# Reading a Helical Interface: A Minibinder on NusG

The target is the transcription termination/antitermination protein NusG from Eubacteriales, a bacterial factor that associates with RNA polymerase. No binding measurement stands behind these notes: structures and effects alike are computed.

Target sequence: METDMKWYAIFVETGQEEKLKQLIDTLYPDDNIKILIPKRRLIERRQGKKHEVIKILFPGYVLIQTVMAVSMYYRLSRLPMVYSILKDECEPVPIRDEEMAVILSLTSEGDTIGFSEVYREGDRIVVINGPLKGLEGIIEKFDARKNRIKVCIQFLGREKRIDLGAHLVDKCRP

The binder is a minibinder of 80 residues.

Starting design: QSESERFEQEIADLFDIYLEKLDNTTDVEELEDEMDEIIAEMEKLAEKEEDKEEAEKILEKYKKLAKSALKMQKVKLARQ

Here is the predicted structure of the unmutated complex.
């Protein structure tokens, strides 16, 4: 019976996330490894002009889905940009299913989390469209002027407060 | 390339063979025998090296890795 594949976090040198992906794809193409480097699309203002940028959601981390055999753990751990793989005393520890479910929902249309369309209803922020639809419970605040919505998500057992992109829209707009 | 880099690559190649055997072995006593065998092969390679201090450092590194890998496989088998 085939062992279930699980998600693991690989801690890498910041800036080497895509290079690790390329290396794994080159070295282990037949090992049924799925790689996710979650990213977020944001708006930044420079000299009064808006610019779209893409930033890594969890800098220094690459997420992989695989059957983590002992050989695979050591092969990955020896790659030059890899600092560690989350592990207890005895074996690699998968990312918790509830944490991973939020990440996968946010990245359901691709590894880059796009803008959500929101409106204010009293003190609440309501998501009409976009990756935060159905995830309103993780929203902490929305800054319409900066097109930024701050969310609180759990990653590796810790709270992470992260800005995602959002646009203020009218509730009745077609 | 340095002689110690060549030597370490040879040791790493042996370690990879050991890891593949570990993945395919479910008998705990056989796992320990496999570790002892690969360590003995690594020691034979180390005896040929001129820089004995560097060879010993590399050898000790891989002995620790082999023991850690054995422990990890034993835990996986016990939890199945």
């Amino acid at each position: 019976m085939e062992t279930d594949m699980k998600w693991y976090a690989i801690f890498v040198e910041t800036g080497q996330e895509e290079k690790l992906k390329q290396l794994i794809d080159t070295l282990y193409p037949d090992d049924n490894i799925k790689i996710l480097i979650p990213k977020r699309r944001l708006i930044e203002r420079r000299q009064g002009k808006k610019h779209e940028v893409i930033k890594i959601l969890f800098p220094g981390y690459v997420l992989i889905q695989t059957v983590m055999a002992v050989s695979m753990y050591y092969r990955l751990s020896r790659l030059p940009m890899v600092y560690s793989i989350l592990k207890d005393e005895c074996e690699p520890v998968p990312i918790r299913d509830e944490e991973m479910a939020v990440i996968l929902s946010l990245t359901s249309e691709g590894d880059t989390i796009g803008f959500s369309e929101v409106y204010r209803e009293g003190d609440r922020i309501v998501v009409i469209n976009g990756p935060l639809k159905g995830l309103e419970g993780i929203i902490e605040k929305f800054d319409a002027r900066k097109n930024r919505i701050k969310v609180c998500i759990q990653f590796l057992g810790r709270e992470k407060r992260i800005d995602l992109g959002a646009h203020l829209v009218d509730k009745c707009r077609p | 390339q340095s002689e110690s880099e060549r030597f370490e690559q040879e040791i790493a190649d042996l370690f990879d063979i050991y890891l593949e055997k570990l993945d395919n072995t479910t008998d705990v006593e056989e796992l320990e025998d496999e570790m002892d065998e690969i360590i003995a092969e690594m020691e034979k390679l180390a005896e040929k090296e001129e820089d004995k201090e560097e060879a010993e450092k590399i050898l000790e590194k891989y002995k620790k890795l082999a023991k850690s890998a054995l422990k990890m496989q034993k835990v996986k088998l016990a939890r199945q």

Two binder helices face the target. Helix 1 lies along the target helix that carries Ser71, Tyr74, Arg75 and Arg78. There, binder Phe15 and Leu19 pack on Tyr74, Asp16 and Glu20 form salt bridges with Arg78 and Arg75, and Asp23 hydrogen-bonds to Ser71. Helix 3 crosses Tyr74 with Leu65, Ser68 and Ala69, then reaches the target loops. Met72 spreads over Val70, Tyr73, Tyr74, Lys87 and Pro92, Val75 meets Cys90, and Arg79 pairs with Glu91.

Each mutant below is compared with the incumbent, the best design so far.

## Helix 1 at Ser71, and helix 3 at Met68

The first mutant is L19E + D23L + Q73L, with two replacements on helix 1 and one on helix 3. It is much less likely to bind, by the model, and the incumbent stays. Leu19 packs on target Ser71 and Tyr74, Asp23 hydrogen-bonds to Ser71, and Gln73 packs on Val70. The mutant has no trustworthy predicted pose, so its new contacts cannot be read. Exchanging a greasy side chain for a charged one, and a charged one for a greasy one, probably upsets this face, but the replacements are not separated here.

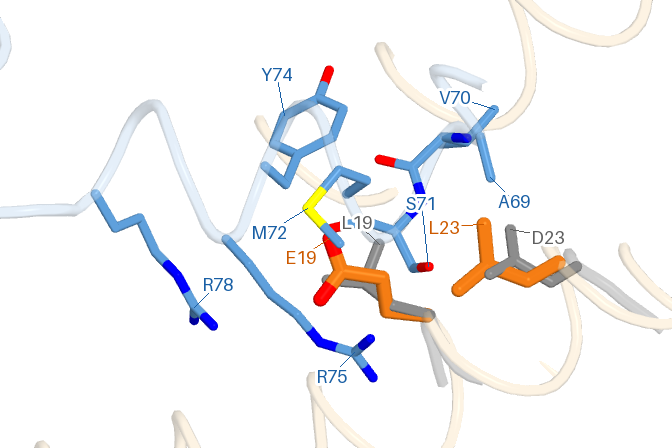
L19E and D23L laid onto the earlier design's pose, with the old side chains gray, the new ones orange, and target residues including Ser71, Tyr74 and Arg75 blue. Only one of the repeated predictions is pictured each time, with dashes for its possible hydrogen bonds; the text goes by what most predictions agree on, which may be fewer bonds.

The next mutant is K76Y, on helix 3. The predicted effect is negligible, and the incumbent is kept. Lys76 hydrogen-bonds to the backbone of target Met68; Tyr76 holds no steady contact with the target. That hydrogen bond may therefore count for little in this setting.

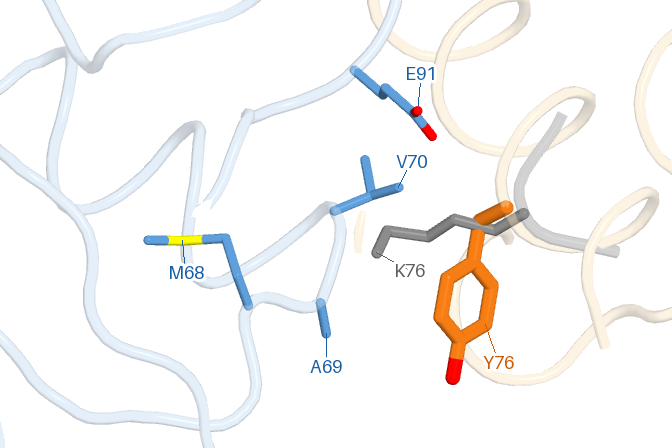
K76Y near target Met68, Ala69, Val70 and Glu91.

D23L now stands alone on helix 1. This mutant is predicted to bind more weakly, so Asp23 remains. Asp23 hydrogen-bonds to both the side chain and the backbone of target Ser71. Leucine cannot make such side-chain hydrogen bonds, which probably explains the drop, though the mutant's pose is too uncertain to inspect.

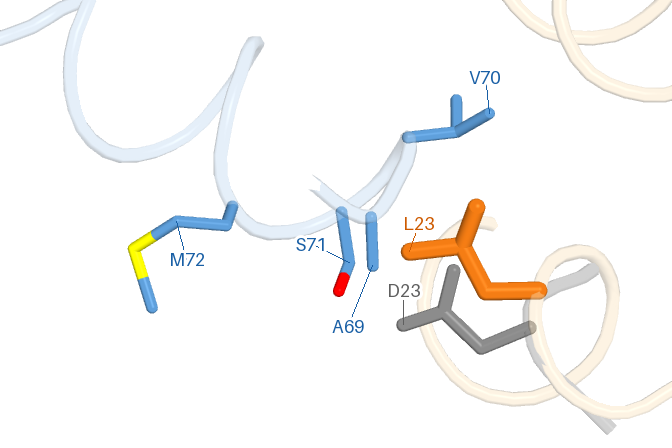
D23L laid onto the earlier design's pose, with target Ala69, Val70, Ser71 and Met72.

## Helix 3 toward Glu91, and the Arg78 end of helix 1

The mutant E54F + L70A + R79K changes helix 3 only. It is predicted to bind more tightly and becomes the incumbent. Positions 54 and 70 have no steady target contact before or after. Lys79 keeps what Arg79 had, packing on target Glu91 and a salt bridge with it, while binder Met72 loses its packing on Tyr74. The contacts do not explain the gain, and none of the replacements can claim it alone.

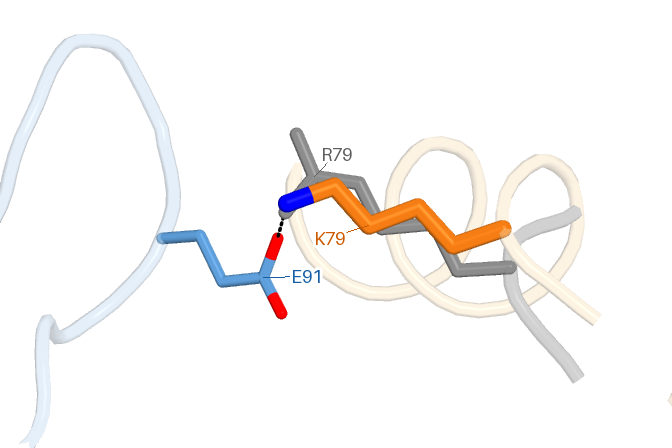
R79K beside target Glu91.

D16P + D23E + L65I touches both helices. By the model this mutant is much less likely to bind, and it is dropped. Asp16 forms a salt bridge with target Arg78, Asp23 hydrogen-bonds to Ser71 and the backbone of Val70, and Leu65 packs on Tyr74. No reliable pose shows what replaces them. Proline cannot carry Asp16's charge and tends to disrupt helices, so it is a likely contributor, but the mutant does not isolate it.

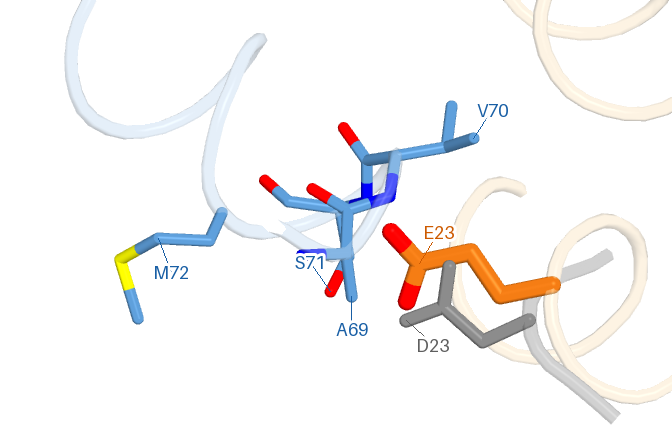
D23E laid onto the earlier design's pose, with target Ala69, Val70, Ser71 and Met72.

F15Y adds a hydroxyl to an aromatic ring on helix 1. The predicted effect is negative, and Phe15 stays. Phe15 packs firmly on target Tyr74, whereas Tyr15 only grazes Tyr74 and Arg78. The added polar group may suit this greasy contact poorly.

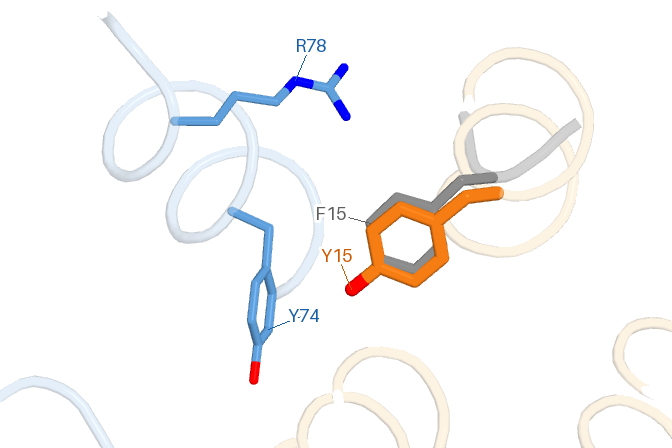
F15Y near target Tyr74 and Arg78.

## Helix 3 at Cys90, and both helices around Val70

K71D reverses a charge on helix 3. The model sees essentially no difference, and the incumbent keeps its lysine. Lys71 packs on target Cys90, while the shorter Asp71 makes only fleeting contact there. This packing seems to matter little to the prediction.

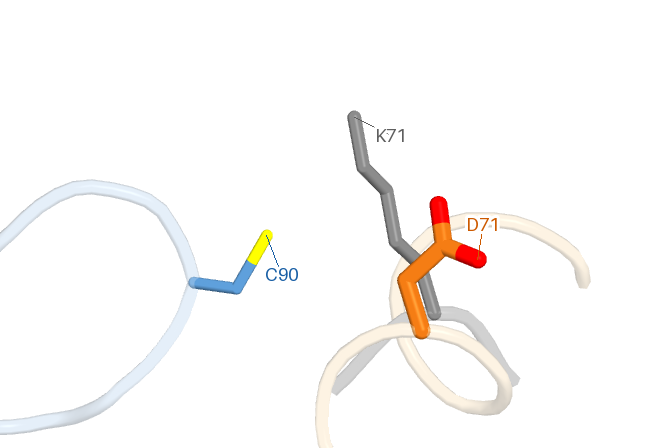
K71D beside target Cys90.

L22F + D23W + A69I puts bulkier side chains on both helices. It is predicted to bind far more weakly, and the incumbent stands. Leu22 makes slight contact with target Val70, Asp23 hydrogen-bonds to Ser71 and the backbone of Val70, and Ala69 packs on Tyr74 and hydrogen-bonds to it through its own backbone. The mutant's placement is not dependable. Added bulk and the loss of Asp23's charge are plausible causes, but they arrive together.

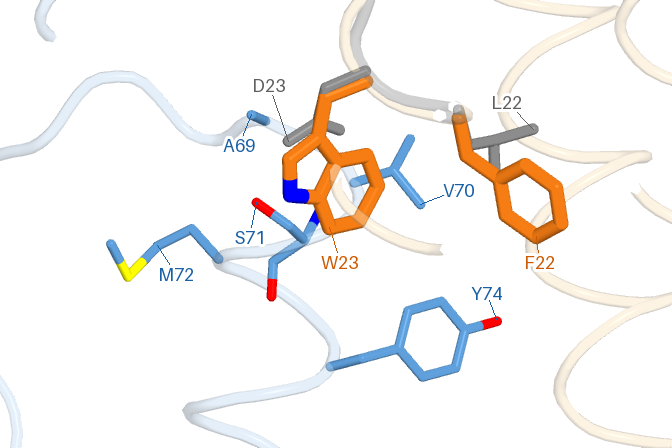
L22F and D23W laid onto the earlier design's pose, with target Ala69, Val70, Ser71, Met72 and Tyr74.

Q73E, on helix 3, swaps a neutral polar side chain for a negative one of similar size. The mutant is less likely to bind, by the model, so Gln73 remains. Both side chains pack on target Val70, but with Glu73 in place, binder Asp23 loses its hydrogen bond to the backbone of Val70. The extra negative charge may be unwelcome here, although the contacts offer only this indirect clue.

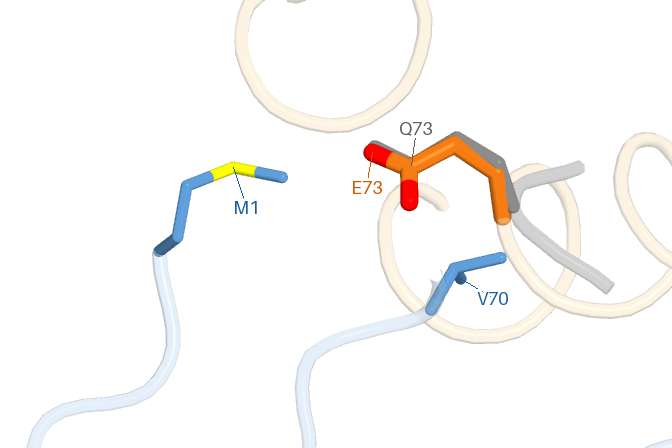
Q73E near target Met1 and Val70.

## The loop side of helix 3, and Tyr74

K76Y returns, now in the incumbent that carries E54F, L70A and R79K. This time the predicted effect is positive, and Tyr76 is carried forward. Lys76 hydrogen-bonds to the backbone of target Met68. Tyr76 does the same and also packs on Ala69, Val70 and Glu91, although Lys79 loses its packing on Glu91. A large aromatic side chain that can still hydrogen-bond plausibly suits this mixed surface. The same replacement made no difference in the starting design, so its value appears to depend on its surroundings.

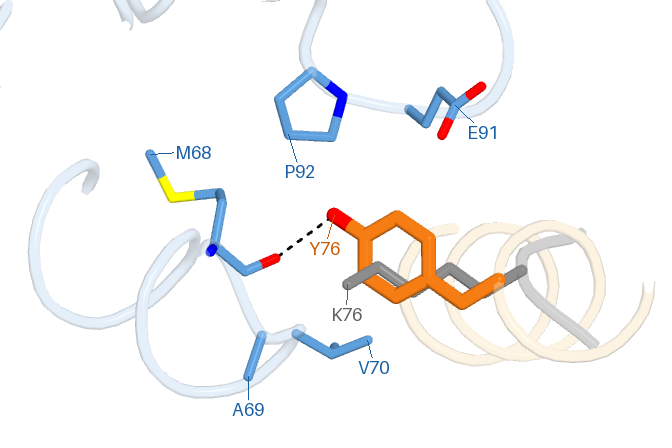
K76Y near target Met68, Ala69, Val70, Glu91 and Pro92.

L22F + M72N + V75Y combines one helix 1 replacement with two on helix 3. This mutant is much less likely to bind, by the model, and is set aside. Phe22 packs on target Val70, and Tyr75 keeps Val75's packing on Cys90. Met72, however, covers Val70, Tyr73, Lys87, Glu91 and Pro92, whereas Asn72 packs on and hydrogen-bonds to Tyr74 alone. Elsewhere, Glu20 loses its salt bridge with Arg75, and Asp23 loses its hydrogen bonds to the backbone of Val70 and Ser71. A small polar side chain probably cannot replace methionine's broad greasy cover, but the cause remains shared among the replacements.

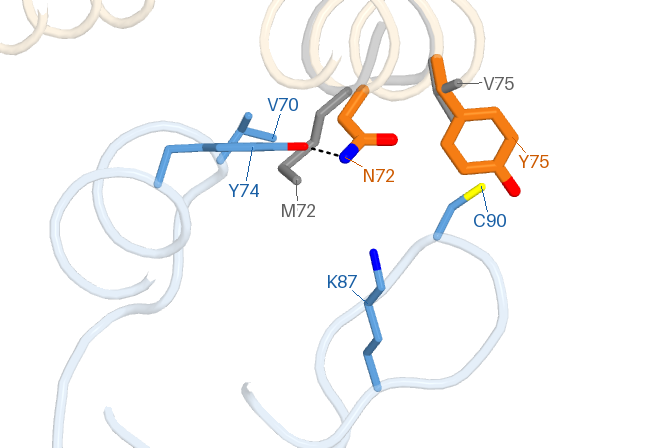
M72N and V75Y, with the old binder laid onto the new pose, near target Val70, Tyr74, Lys87 and Cys90.

E20A removes a charge from helix 1. The mutant is predicted to bind more weakly, and Glu20 stays. Glu20 forms a salt bridge with target Arg75; Ala20 has no steady contact. The lost charge pairing is the likely reason.

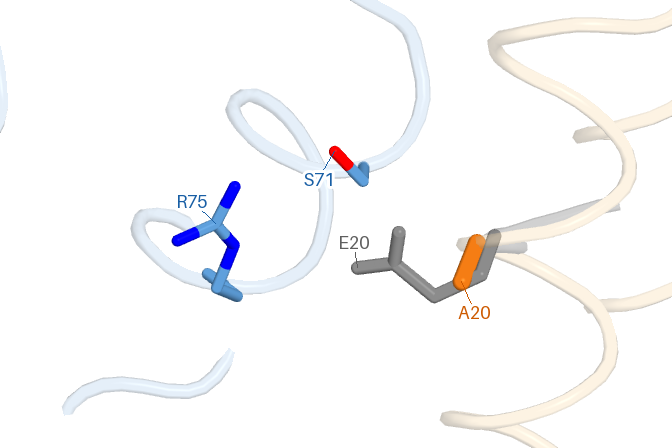
E20A near target Ser71 and Arg75.

A69I enlarges a small side chain on helix 3. Its predicted effect is negative, so the incumbent keeps Ala69. Ala69 packs on target Tyr74 and hydrogen-bonds to it through its own backbone. Ile69 packs on Val70, Tyr73 and Tyr74, but that hydrogen bond goes, the binder shifts, and the salt bridges from Asp16 to Arg78 and Glu20 to Arg75 disappear. The larger side chain probably needs more room than this close contact allows.

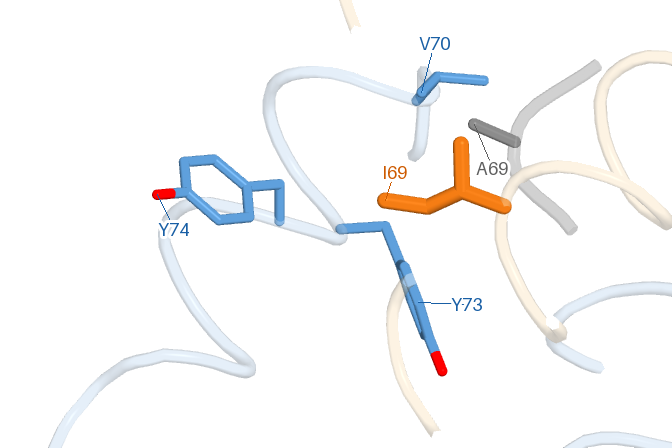
A69I near target Val70, Tyr73 and Tyr74.

## From Cys90 and Glu91 back to Tyr74 and Ser71

V75S makes a helix 3 side chain smaller and polar. It is more likely to bind, by the model, and becomes the incumbent. Val75 packs on target Cys90; Ser75 retains that packing and adds a hydrogen bond to Glu91. A small polar side chain seems to suit this spot beside an acidic residue.

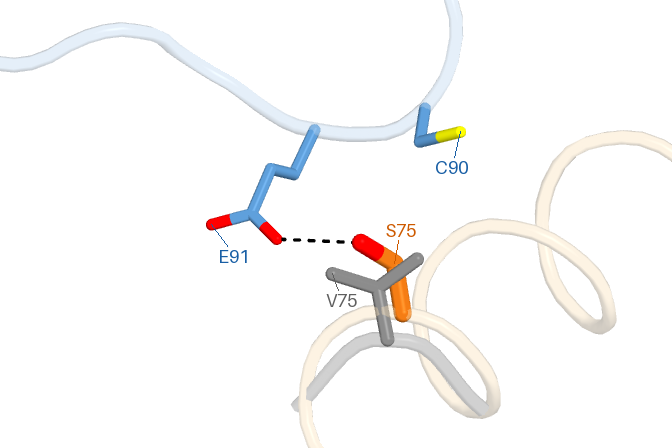
V75S near target Cys90 and Glu91.

S68D introduces a negative charge on helix 3. The prediction hardly moves, and Ser68 is retained. Ser68 hydrogen-bonds to target Tyr74, while Asp68 only brushes it, and binder Leu65 also loses its packing on Tyr74. Why these losses carry no predicted penalty is not clear from the contacts.

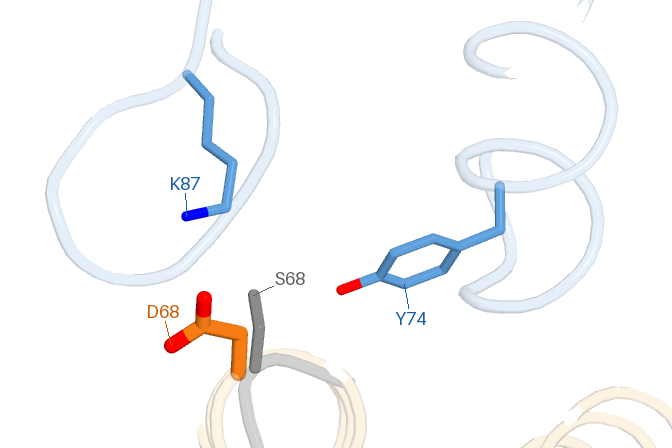
S68D near target Tyr74 and Lys87.

Y76V replaces the aromatic side chain on helix 3 with a small greasy one. The mutant is predicted to bind much more weakly, and Tyr76 stays. Tyr76 hydrogen-bonds to the backbone of target Met68 and packs on Ala69, Val70 and Glu91; Val76 keeps only a faint touch on Glu91. Valine has neither the reach nor the polar group to do tyrosine's work.

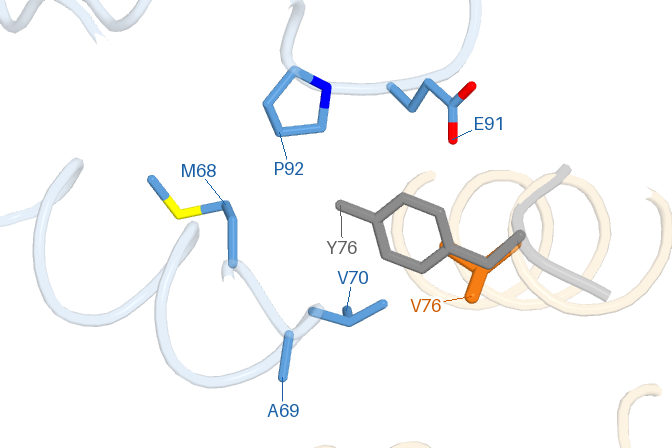
Y76V near target Met68, Ala69, Val70, Glu91 and Pro92.

L19A trims a greasy side chain on helix 1. The model rates this mutant level with the incumbent, which keeps Leu19. Leu19 packs on target Ser71 and Tyr74, and Ala19 packs on Ser71 only. With its neighbors in place, the extra greasy surface appears dispensable.

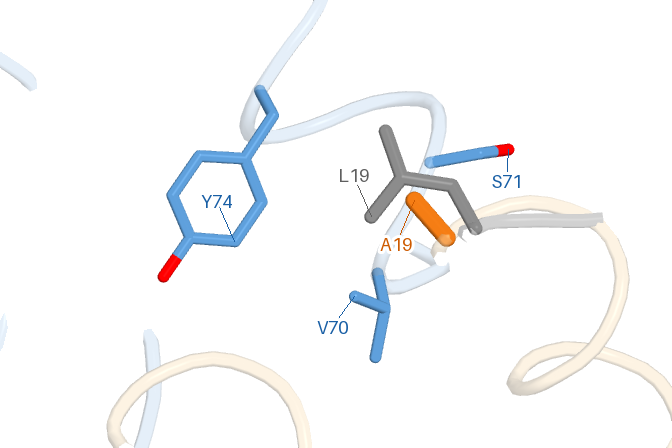
L19A near target Val70, Ser71 and Tyr74.

## The whole interface

The best design overall carries E54F + L70A + R79K + V75S + K76Y, and is predicted to bind far more tightly than the starting design.

Final design: QSESERFEQEIADLFDIYLEKLDNTTDVEELEDEMDEIIAEMEKLAEKEEDKEFAEKILEKYKKLAKSAAKMQKSYLAKQ

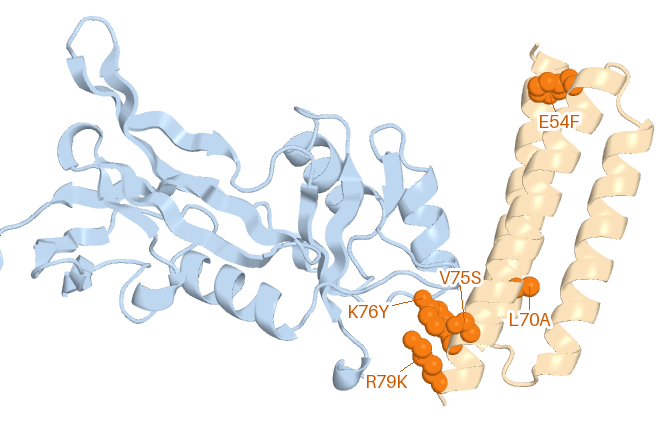
The whole final complex, with the target pale blue, the binder pale orange, and the side chains that differ from the start shown as orange spheres.

## What this target wants from a binder

On helix 1, the predictions favor acidic side chains facing the target's polar and basic residues. Asp23 serves Ser71 and Glu20 serves Arg75, and replacing either with a side chain that cannot do its job, as in D23L or E20A, is costly. Asp16 pairs with Arg78, but its worth is never tested alone. Position 15 favors phenylalanine over tyrosine against Tyr74. Position 19 tolerates alanine as well as leucine; glutamate there appears only in a poor combination.

On helix 3, position 76 favors tyrosine, which both packs and hydrogen-bonds around Met68 to Val70. Valine is a poor substitute, while the advantage over lysine depends on the rest of the binder. Position 75 favors serine over valine beside Cys90 and Glu91, and position 69 favors small alanine over isoleucine at Tyr74. Gln73 is preferred to glutamate near Val70. Met72 offers broad greasy cover, and losing it is a suspected but unisolated cost. At position 79, lysine and arginine can both pair with Glu91. Positions 68 and 71 look forgiving, since aspartate changes little at either.

Overall, the predictions favor matching charge to charge along helix 1, keeping helix 3 slim where it crosses Tyr74, and reaching the loops with side chains that combine packing and polarity. They advise against stripping the acids from helix 1 or adding bulk at position 69.